# Mutating a minibinder against phosphopantetheine adenylyltransferase

The target is phosphopantetheine adenylyltransferase from Microbacteriaceae.

Target sequence: MSSIAVVPGSFDPVTLGHLDVIRRAATIFDELHVLVVHNPGKSAMLPIAERVNLLQKSIDEDPEMPDNITVASWSVGLLVDYCTEVGANVLVKGIRSQIDVAYETPMVLMNRSLAGVETIFLLPEPSHSHVSSSLVRQVAALGGDVSEYVPPAVAQFLDKTRPA

Starting binder sequence: SPPPLTAKEAFDLMFGTFDERGTDAALAALEQVMKAQGVSPDTQDDFLNDFYAFFERIKRERAQ

In silico complex, binder last:
């Protein structure tokens, strides 16, 4: 029986911390879906198609990345509906702190109740634990160099699209 | 300072706000609490995305 897991997120943009969690999850499960989730009520730096493209390119360019990963987007329902469609019983999320777990707990229990989907938390390497997409967006908006925090494809994209 | 809201209390605030003022107001209320409590930004985004979908599902079901 194949094991399929989903790593959801906004990925606006993808960071090295995200790739760390993706890589770890991909070694555990037979198939891994990296799922870009859309929230139309919130401003985004990147269109969904670009987030998917940068994720795919960053995965393809990473020599340590297993080859069992699908990148997709989802904007039309509950996260667990996607899980049911692809036969995934597990969500994988990166975890950074105890307060994060406290907030995730009601959603973990709700997803289990709705669809029988379990959630696993993985710890990224400590060197990646201080970086978020929000921080990357803030630094980039101020003209700062984000190359330490994001995959090369993202850094190159942000350099090309920045005003002079 | 007063003790911070528990996650349950934040959840209850969000659902109460949804019943009164709808999806966007509910998510804004929760986001404000999460920021004040130091929830990581990526966790905030994931949580808000998940509950956006739940509230939109609830609205569709109530309109039927």

All structures and binding outcomes here are computed, not measured.

## 1. Gly38Asn and Phe54Leu

Swapped into the starting design, Gly38Asn and Phe54Leu greatly boost predicted binding. Binder position 38, in a loop, only grazes target Ile99 before and after. In helix 3, Phe54 rests on target Leu78 and Met110, whereas the smaller leucine meets Met107. Leucine may fit this hydrophobic patch better, but neither mutation is tested alone. This mutant becomes the incumbent, the design on which further mutations are made.

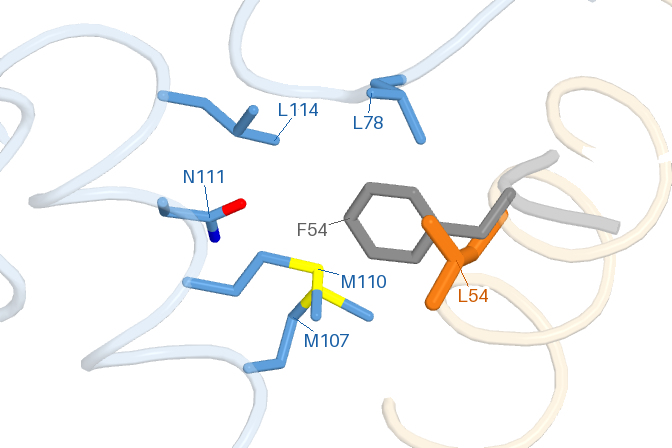
Phe54Leu, with the old side chain gray, the new one orange, and target residues including Leu78, Met107 and Met110 blue. In every panel, a dashed line is a polar contact in that particular model; the description keeps to bonds found in a majority of the models.

## 2. Asp45Glu

With Asp45Glu, the modelled interaction is essentially unaffected. Asp45, in binder helix 3, hydrogen-bonds to target Ser10 and forms a salt bridge with Lys42. The longer glutamate pairs with target Arg137 instead, so one charge pairing seems to replace another. The incumbent stays.

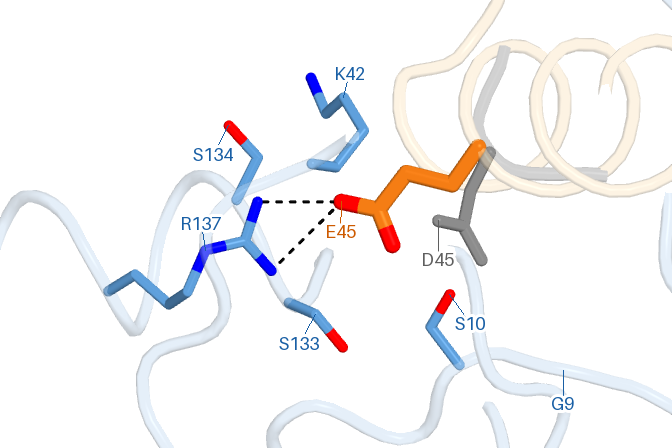
Asp45Glu near target Ser10, Lys42 and Arg137.

## 3. Phe11Ile and Phe47Trp

Phe11Ile with Phe47Trp makes predicted binding deteriorate sharply versus the incumbent. Binder position 11, in helix 1, still touches target Pro106. In helix 3, Trp47 keeps the contact with target Tyr103 and adds a hydrogen bond to its backbone, but binder Leu54 loses target Met107. The larger ring may disturb nearby packing, or isoleucine may fill its site less well. Neither is kept.

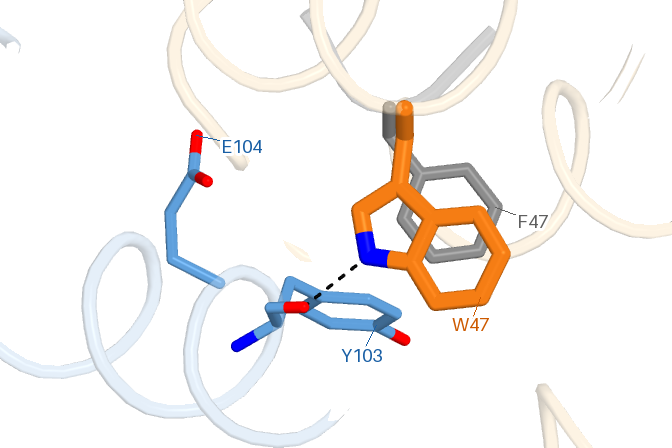
Phe47Trp beside target Tyr103 and Glu104.

## 4. Asp45Ala and Asp50Gln

For the Asp45Ala and Asp50Gln mutant, binding is expected to be far weaker. Alanine cannot reproduce the bonds from binder Asp45 to target Ser10 and Lys42. Further along helix 3, Gln50 gains a hydrogen bond to the backbone of target Leu79 but gives up the salt bridge to Lys93. Removing acids that face lysines probably costs more than the new contacts return.

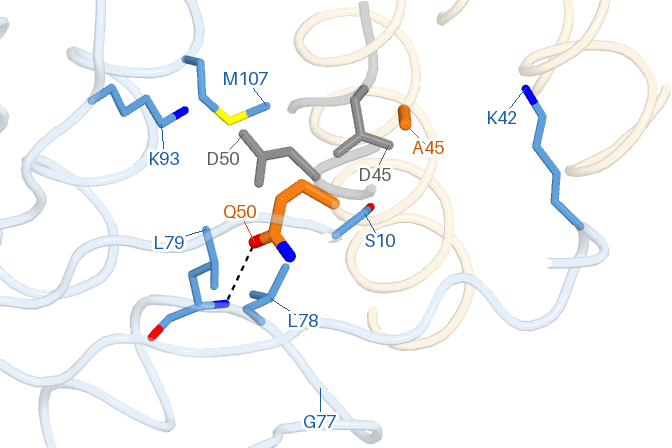
Asp45Ala and Asp50Gln with target Ser10, Lys42, Leu79 and Lys93.

## 5. Asp42His and Asn49Leu

Placed in the incumbent, Asp42His and Asn49Leu severely impair computed binding. Binder Asp42 hydrogen-bonds to target His18 and pairs with Arg96, while histidine merely leans on Arg96. Binder Leu49 stays against target Ser10, Val37 and Asn39 but lacks asparagine's hydrogen bonds to Ser10 and Asn39. Both helix 3 mutations trade polar bonds for simple contact, which likely leaves target groups unsatisfied.

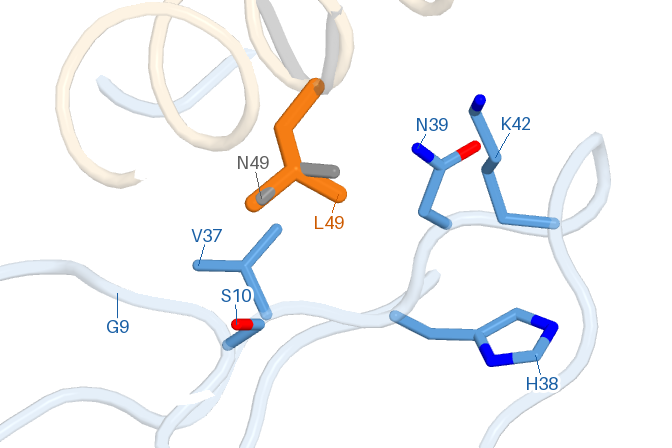
Asn49Leu among target Ser10, Val37 and Asn39.

## 6. Val39Ile and Leu48Phe

With Val39Ile and Leu48Phe, the predicted interaction suffers badly. In the binder's loop, Ile39 touches target Ile99 and Tyr103 just as valine does. In helix 3, Phe48 lies against target Asn39 and Lys42, which leucine only skims. An aromatic ring may suit these polar neighbours poorly, but the contacts do not clearly explain so large a loss.

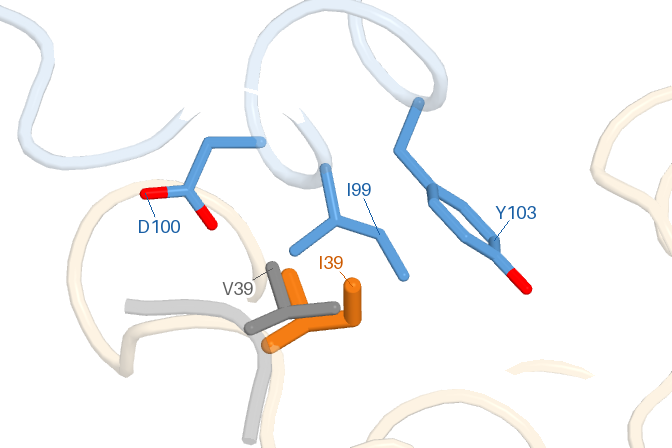
Val39Ile beside target Ile99, Asp100 and Tyr103.

## 7. Met34Tyr and Thr43Tyr

Met34Tyr and Thr43Tyr put computed binding far below the incumbent's. Originally, Met34 in binder helix 2 touches target Tyr103, and Thr43 in helix 3 sits against target Asp100 and Glu104. The mutant cannot be placed reliably on the target, so its contacts are unknown. One or both tyrosines may be too bulky.

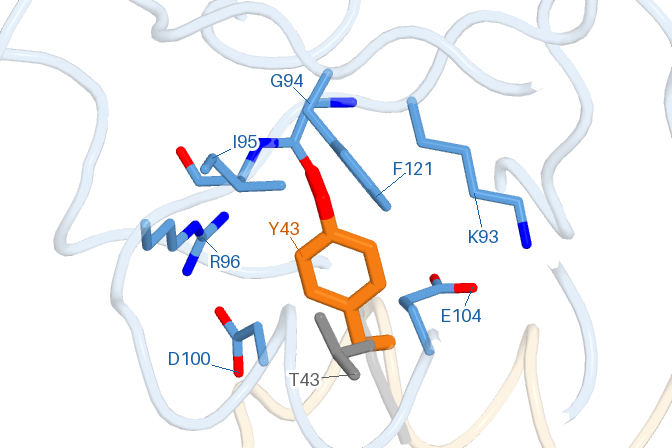
Thr43Tyr with target Arg96, Asp100 and Glu104.

## 8. Phe47Pro and Arg60Tyr

For Phe47Pro with Arg60Tyr, binding is predicted to deteriorate steeply, and no dependable bound structure emerges. In the incumbent, Phe47 meets target Tyr103, while binder Arg60 has no consistent partner on the target. Proline lacks the backbone NH that a helix needs, so damage to helix 3 is plausible, though the pair does not isolate it.

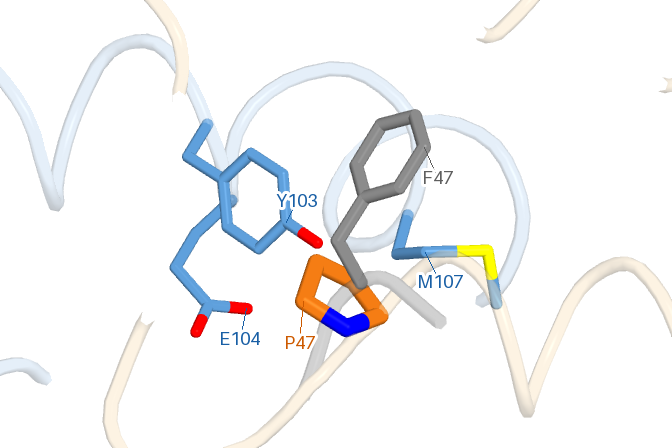
Phe47Pro with target Tyr103, Glu104 and Met107.

## 9. Asp45His

Introduced alone, Asp45His strongly impairs predicted binding. The binder loses the carboxylate that engages target Ser10 and Lys42, and its placement becomes uncertain. Since glutamate is tolerated here and the alanine-containing mutant fares badly, negative charge appears to be what matters.

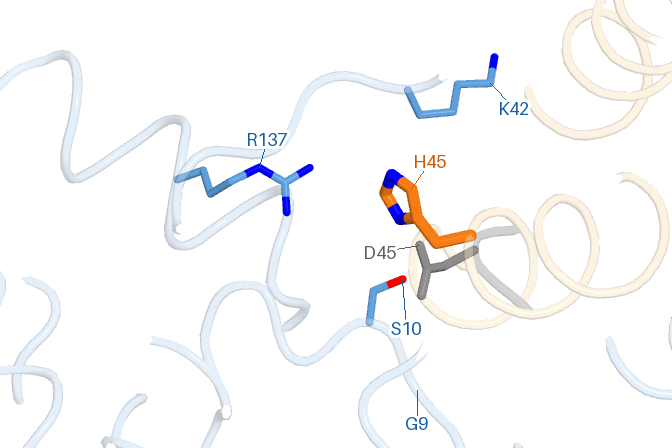
Asp45His with target Ser10, Lys42 and Arg137.

## 10. Ala7Asp and Gln37His

With Ala7Asp and Gln37His, the modelled interaction suffers. In binder helix 2, histidine preserves glutamine's hydrogen bond to target Tyr103. In helix 1, Asp7 only brushes target Ala102, where alanine sits snugly, and binder Ala10 loses target Tyr103. A charge beside this largely hydrophobic surface may be unwelcome, although histidine could also contribute.

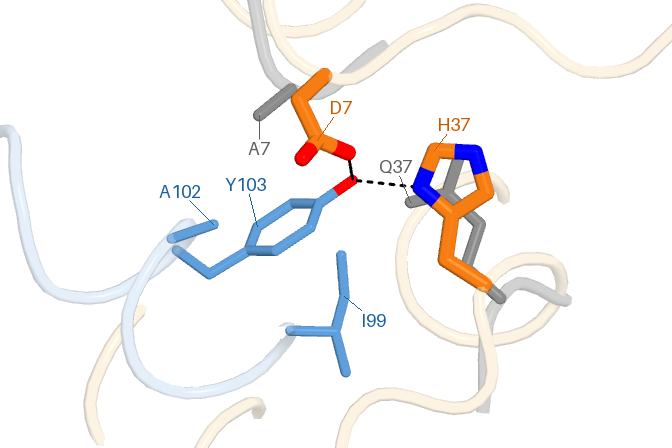
Ala7Asp and Gln37His near target Ile99, Ala102 and Tyr103.

## 11. Leu48Phe and Ala53Ile

Combining Leu48Phe and Ala53Ile, both in helix 3, leaves predicted binding much poorer than the incumbent's. Phe48 again meets target Asn39 and Lys42. Ile53 extends alanine's contact with target Leu78 to Gly77, while binder Leu54 loses target Met107. The added bulk may shift the helix, with either mutation responsible.

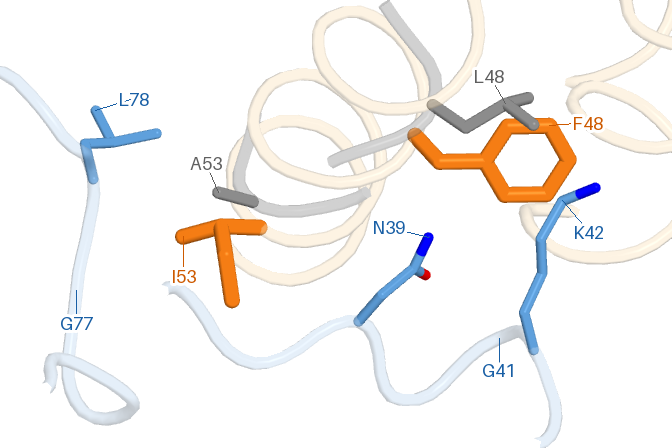
Leu48Phe and Ala53Ile with target Asn39, Lys42, Gly77 and Leu78.

## 12. Phe47Arg

For Phe47Arg, binding is expected to persist roughly unchanged. Arginine gives up the ring's contact with target Tyr103, pairs with Glu104 and touches Met107, but also approaches the positive Lys93. That target lysine switches its salt bridge from binder Asp50 to Asp46. Gains and losses seem to cancel, and the incumbent stays.

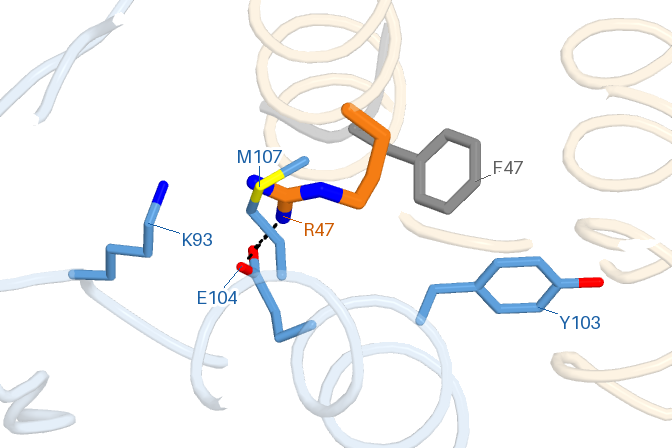
Phe47Arg among target Lys93, Tyr103, Glu104 and Met107.

## 13. Gln37Gly and Val39Lys

Swapped into the incumbent, Gln37Gly and Val39Lys greatly weaken computed binding and leave no trustworthy bound arrangement. Glycine removes the side chain that hydrogen-bonds to target Tyr103 and may loosen binder helix 2. Lysine puts a charge where valine covers target Ile99 and Tyr103. Either could account for the loss.

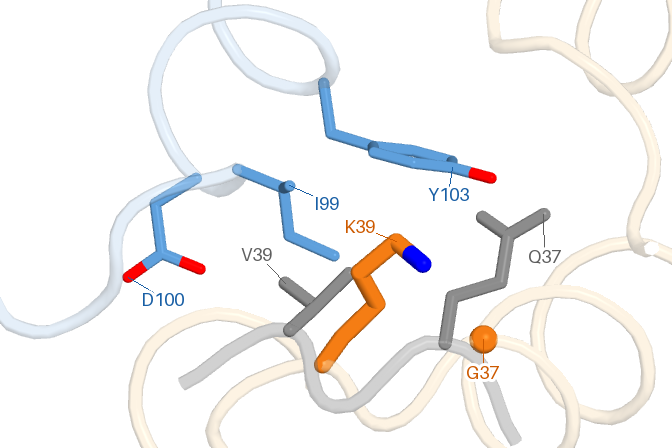
Gln37Gly and Val39Lys with target Ile99, Asp100 and Tyr103.

## 14. Ala53Leu

With Ala53Leu alone, the predicted interaction suffers heavily. Binder Ala53 nestles against target Leu78, whereas leucine skims target Val37, His38 and the stretch from Trp74 to Leu78 without settling on any. Together with the isoleucine in mutant 11, this suggests room for only a small side chain.

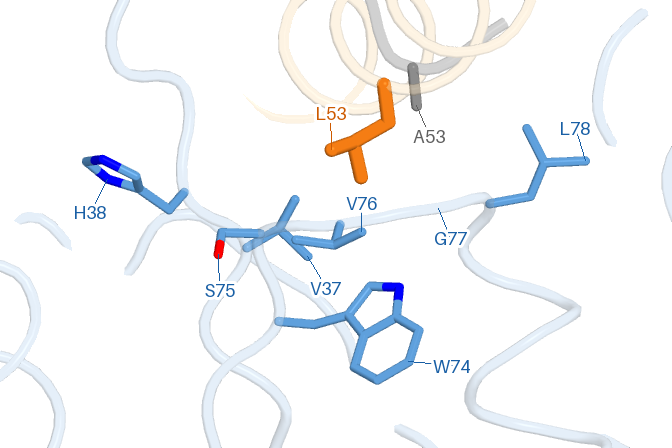
Ala53Leu near target Val37, His38, Trp74 and Leu78.

## 15. Phe47Ile

With Phe47Ile, predicted binding improves over the incumbent. Isoleucine retains the contact with target Tyr103 and adds Glu104. Elsewhere, binder Leu30 reaches target Tyr103, and binder Asp42 touches target Ser132 and hydrogen-bonds to the Ser133 backbone. A more compact hydrophobic side chain may let the helices settle more closely. This mutant becomes the incumbent.

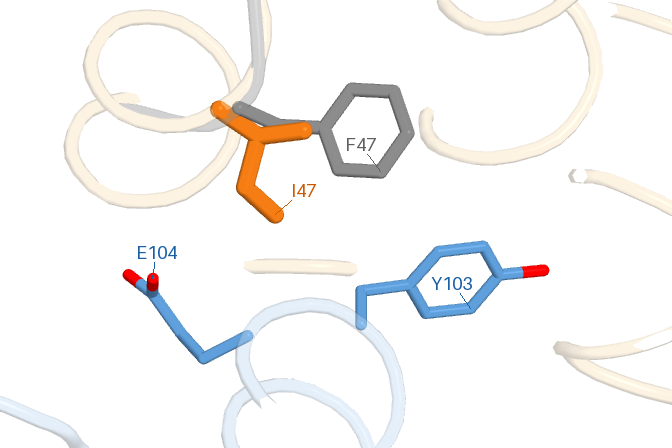
Phe47Ile beside target Tyr103 and Glu104.

## 16. Asp45Glu

For Asp45Glu on the new incumbent, modelled binding stays about the same. The binder's salt bridge again moves from target Lys42 to Arg137, supporting the idea that either acid can serve between these basic residues. Asp45 is retained.

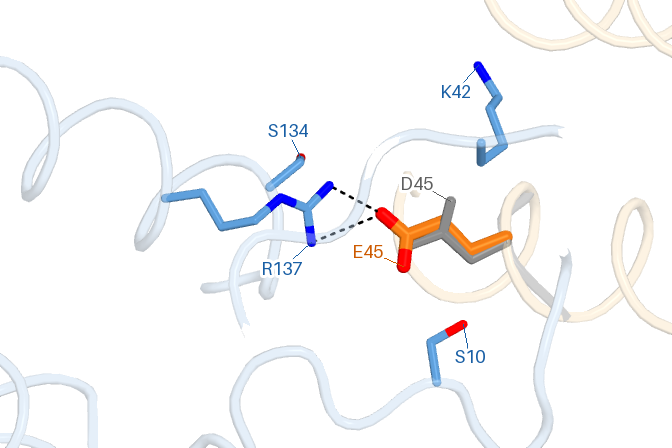
Asp45Glu with target Ser10, Lys42, Ser134 and Arg137.

## 17. Ser40Trp and Leu48Asn

Added to the incumbent, Ser40Trp and Leu48Asn do not appreciably alter predicted binding. In the binder's loop, Trp40 keeps the backbone hydrogen bond to target Asp100, loses serine's side-chain bond, and spreads over target Arg96 and Ser129 to Ser132. Binder Asn48 gains a hydrogen bond to target Asn39, but binder Asp42 loses its salt bridge to target Arg96. The exchanges apparently balance, and neither mutation is carried forward.

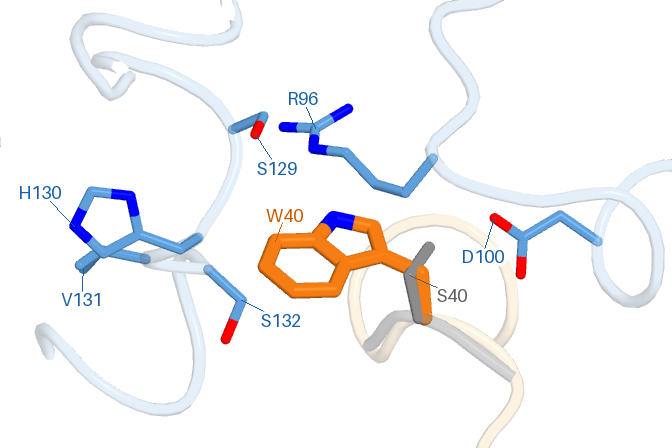
Ser40Trp with target Arg96, Asp100 and Ser129 to Ser132.

## 18. Ala10Ile and Phe51Trp

With Ala10Ile and Phe51Trp, the computed interaction benefits. In binder helix 1, Ile10 extends alanine's contact with target Tyr103 to Pro106. In helix 3, Trp51 rests on target Met107 as phenylalanine does. The binder's N-terminal contacts also rearrange: Pro4 meets target Ile99 and Tyr103, and the backbone of binder Leu5 hydrogen-bonds to that tyrosine, while binder Ala7 and Phe11 leave it. Fuller coverage of this hydrophobic surface may explain the gain, though the credit cannot be divided. Both mutations are kept.

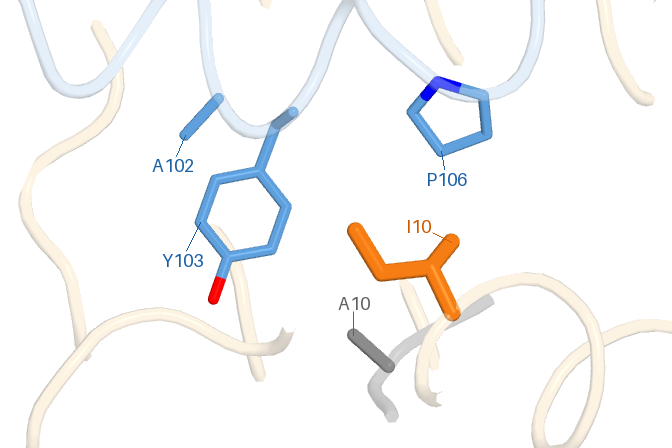
Ala10Ile, with the old binder laid onto the new pose, near target Ala102, Tyr103 and Pro106.

## What the target wants from a binder

Mutant 18 is the best design overall, carrying Ala10Ile, Gly38Asn, Phe47Ile, Phe51Trp and Phe54Leu. It is predicted to bind far better than the start, and its interface is modelled with confidence.

Final binder sequence: SPPPLTAKEIFDLMFGTFDERGTDAALAALEQVMKAQNVSPDTQDDILNDWYALFERIKRERAQ

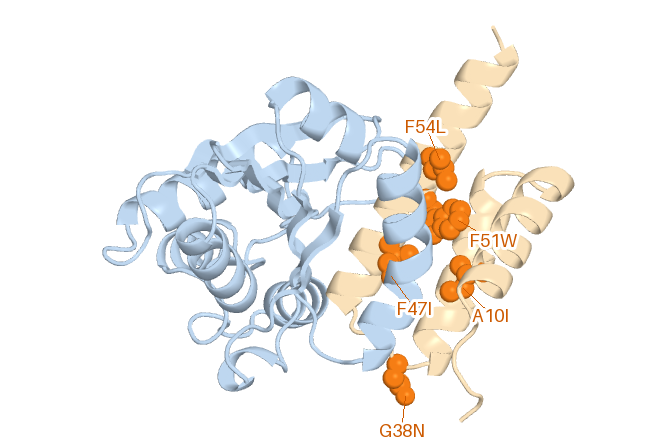
The whole final complex, with the target pale blue, the binder pale orange and side chains that differ from the start as orange spheres.

The predictions favor hydrophobic cover for the target's helical surface at Ile99, Tyr103, Pro106, Met107 and Met110. Target Tyr103 is the hub, surrounded by binder residues including Ile10, Met34, Gln37, Val39 and Ile47, while binder Phe11 and Trp51 cover the methionines. Fit seems to count for more than size: isoleucine at position 47 is the only improvement traced to a single mutation, although arginine is tolerated there.

They also favor keeping the polar contacts along binder helix 3. The clearest case is an acid at position 45, facing target Lys42 or Arg137. Paired mutations give less direct support for binder Asp42 near target His18, Thr43 against target Asp100, Asn49 bonded to target Ser10 and Asn39, and Asp50 opposite target Lys93. Binder position 53 does best as a small alanine against target Leu78.

The predictions argue directly against histidine at binder position 45 and leucine at 53. Because they appear only in pairs, other choices are suspect rather than established as harmful: charges at 7 or 39, tyrosines at 34 or 43, glycine at 37, proline or tryptophan at 47, and phenylalanine at 48. Several poorly ranked mutants gain contacts, so a new contact is best judged alongside the packing and charge pairing it displaces.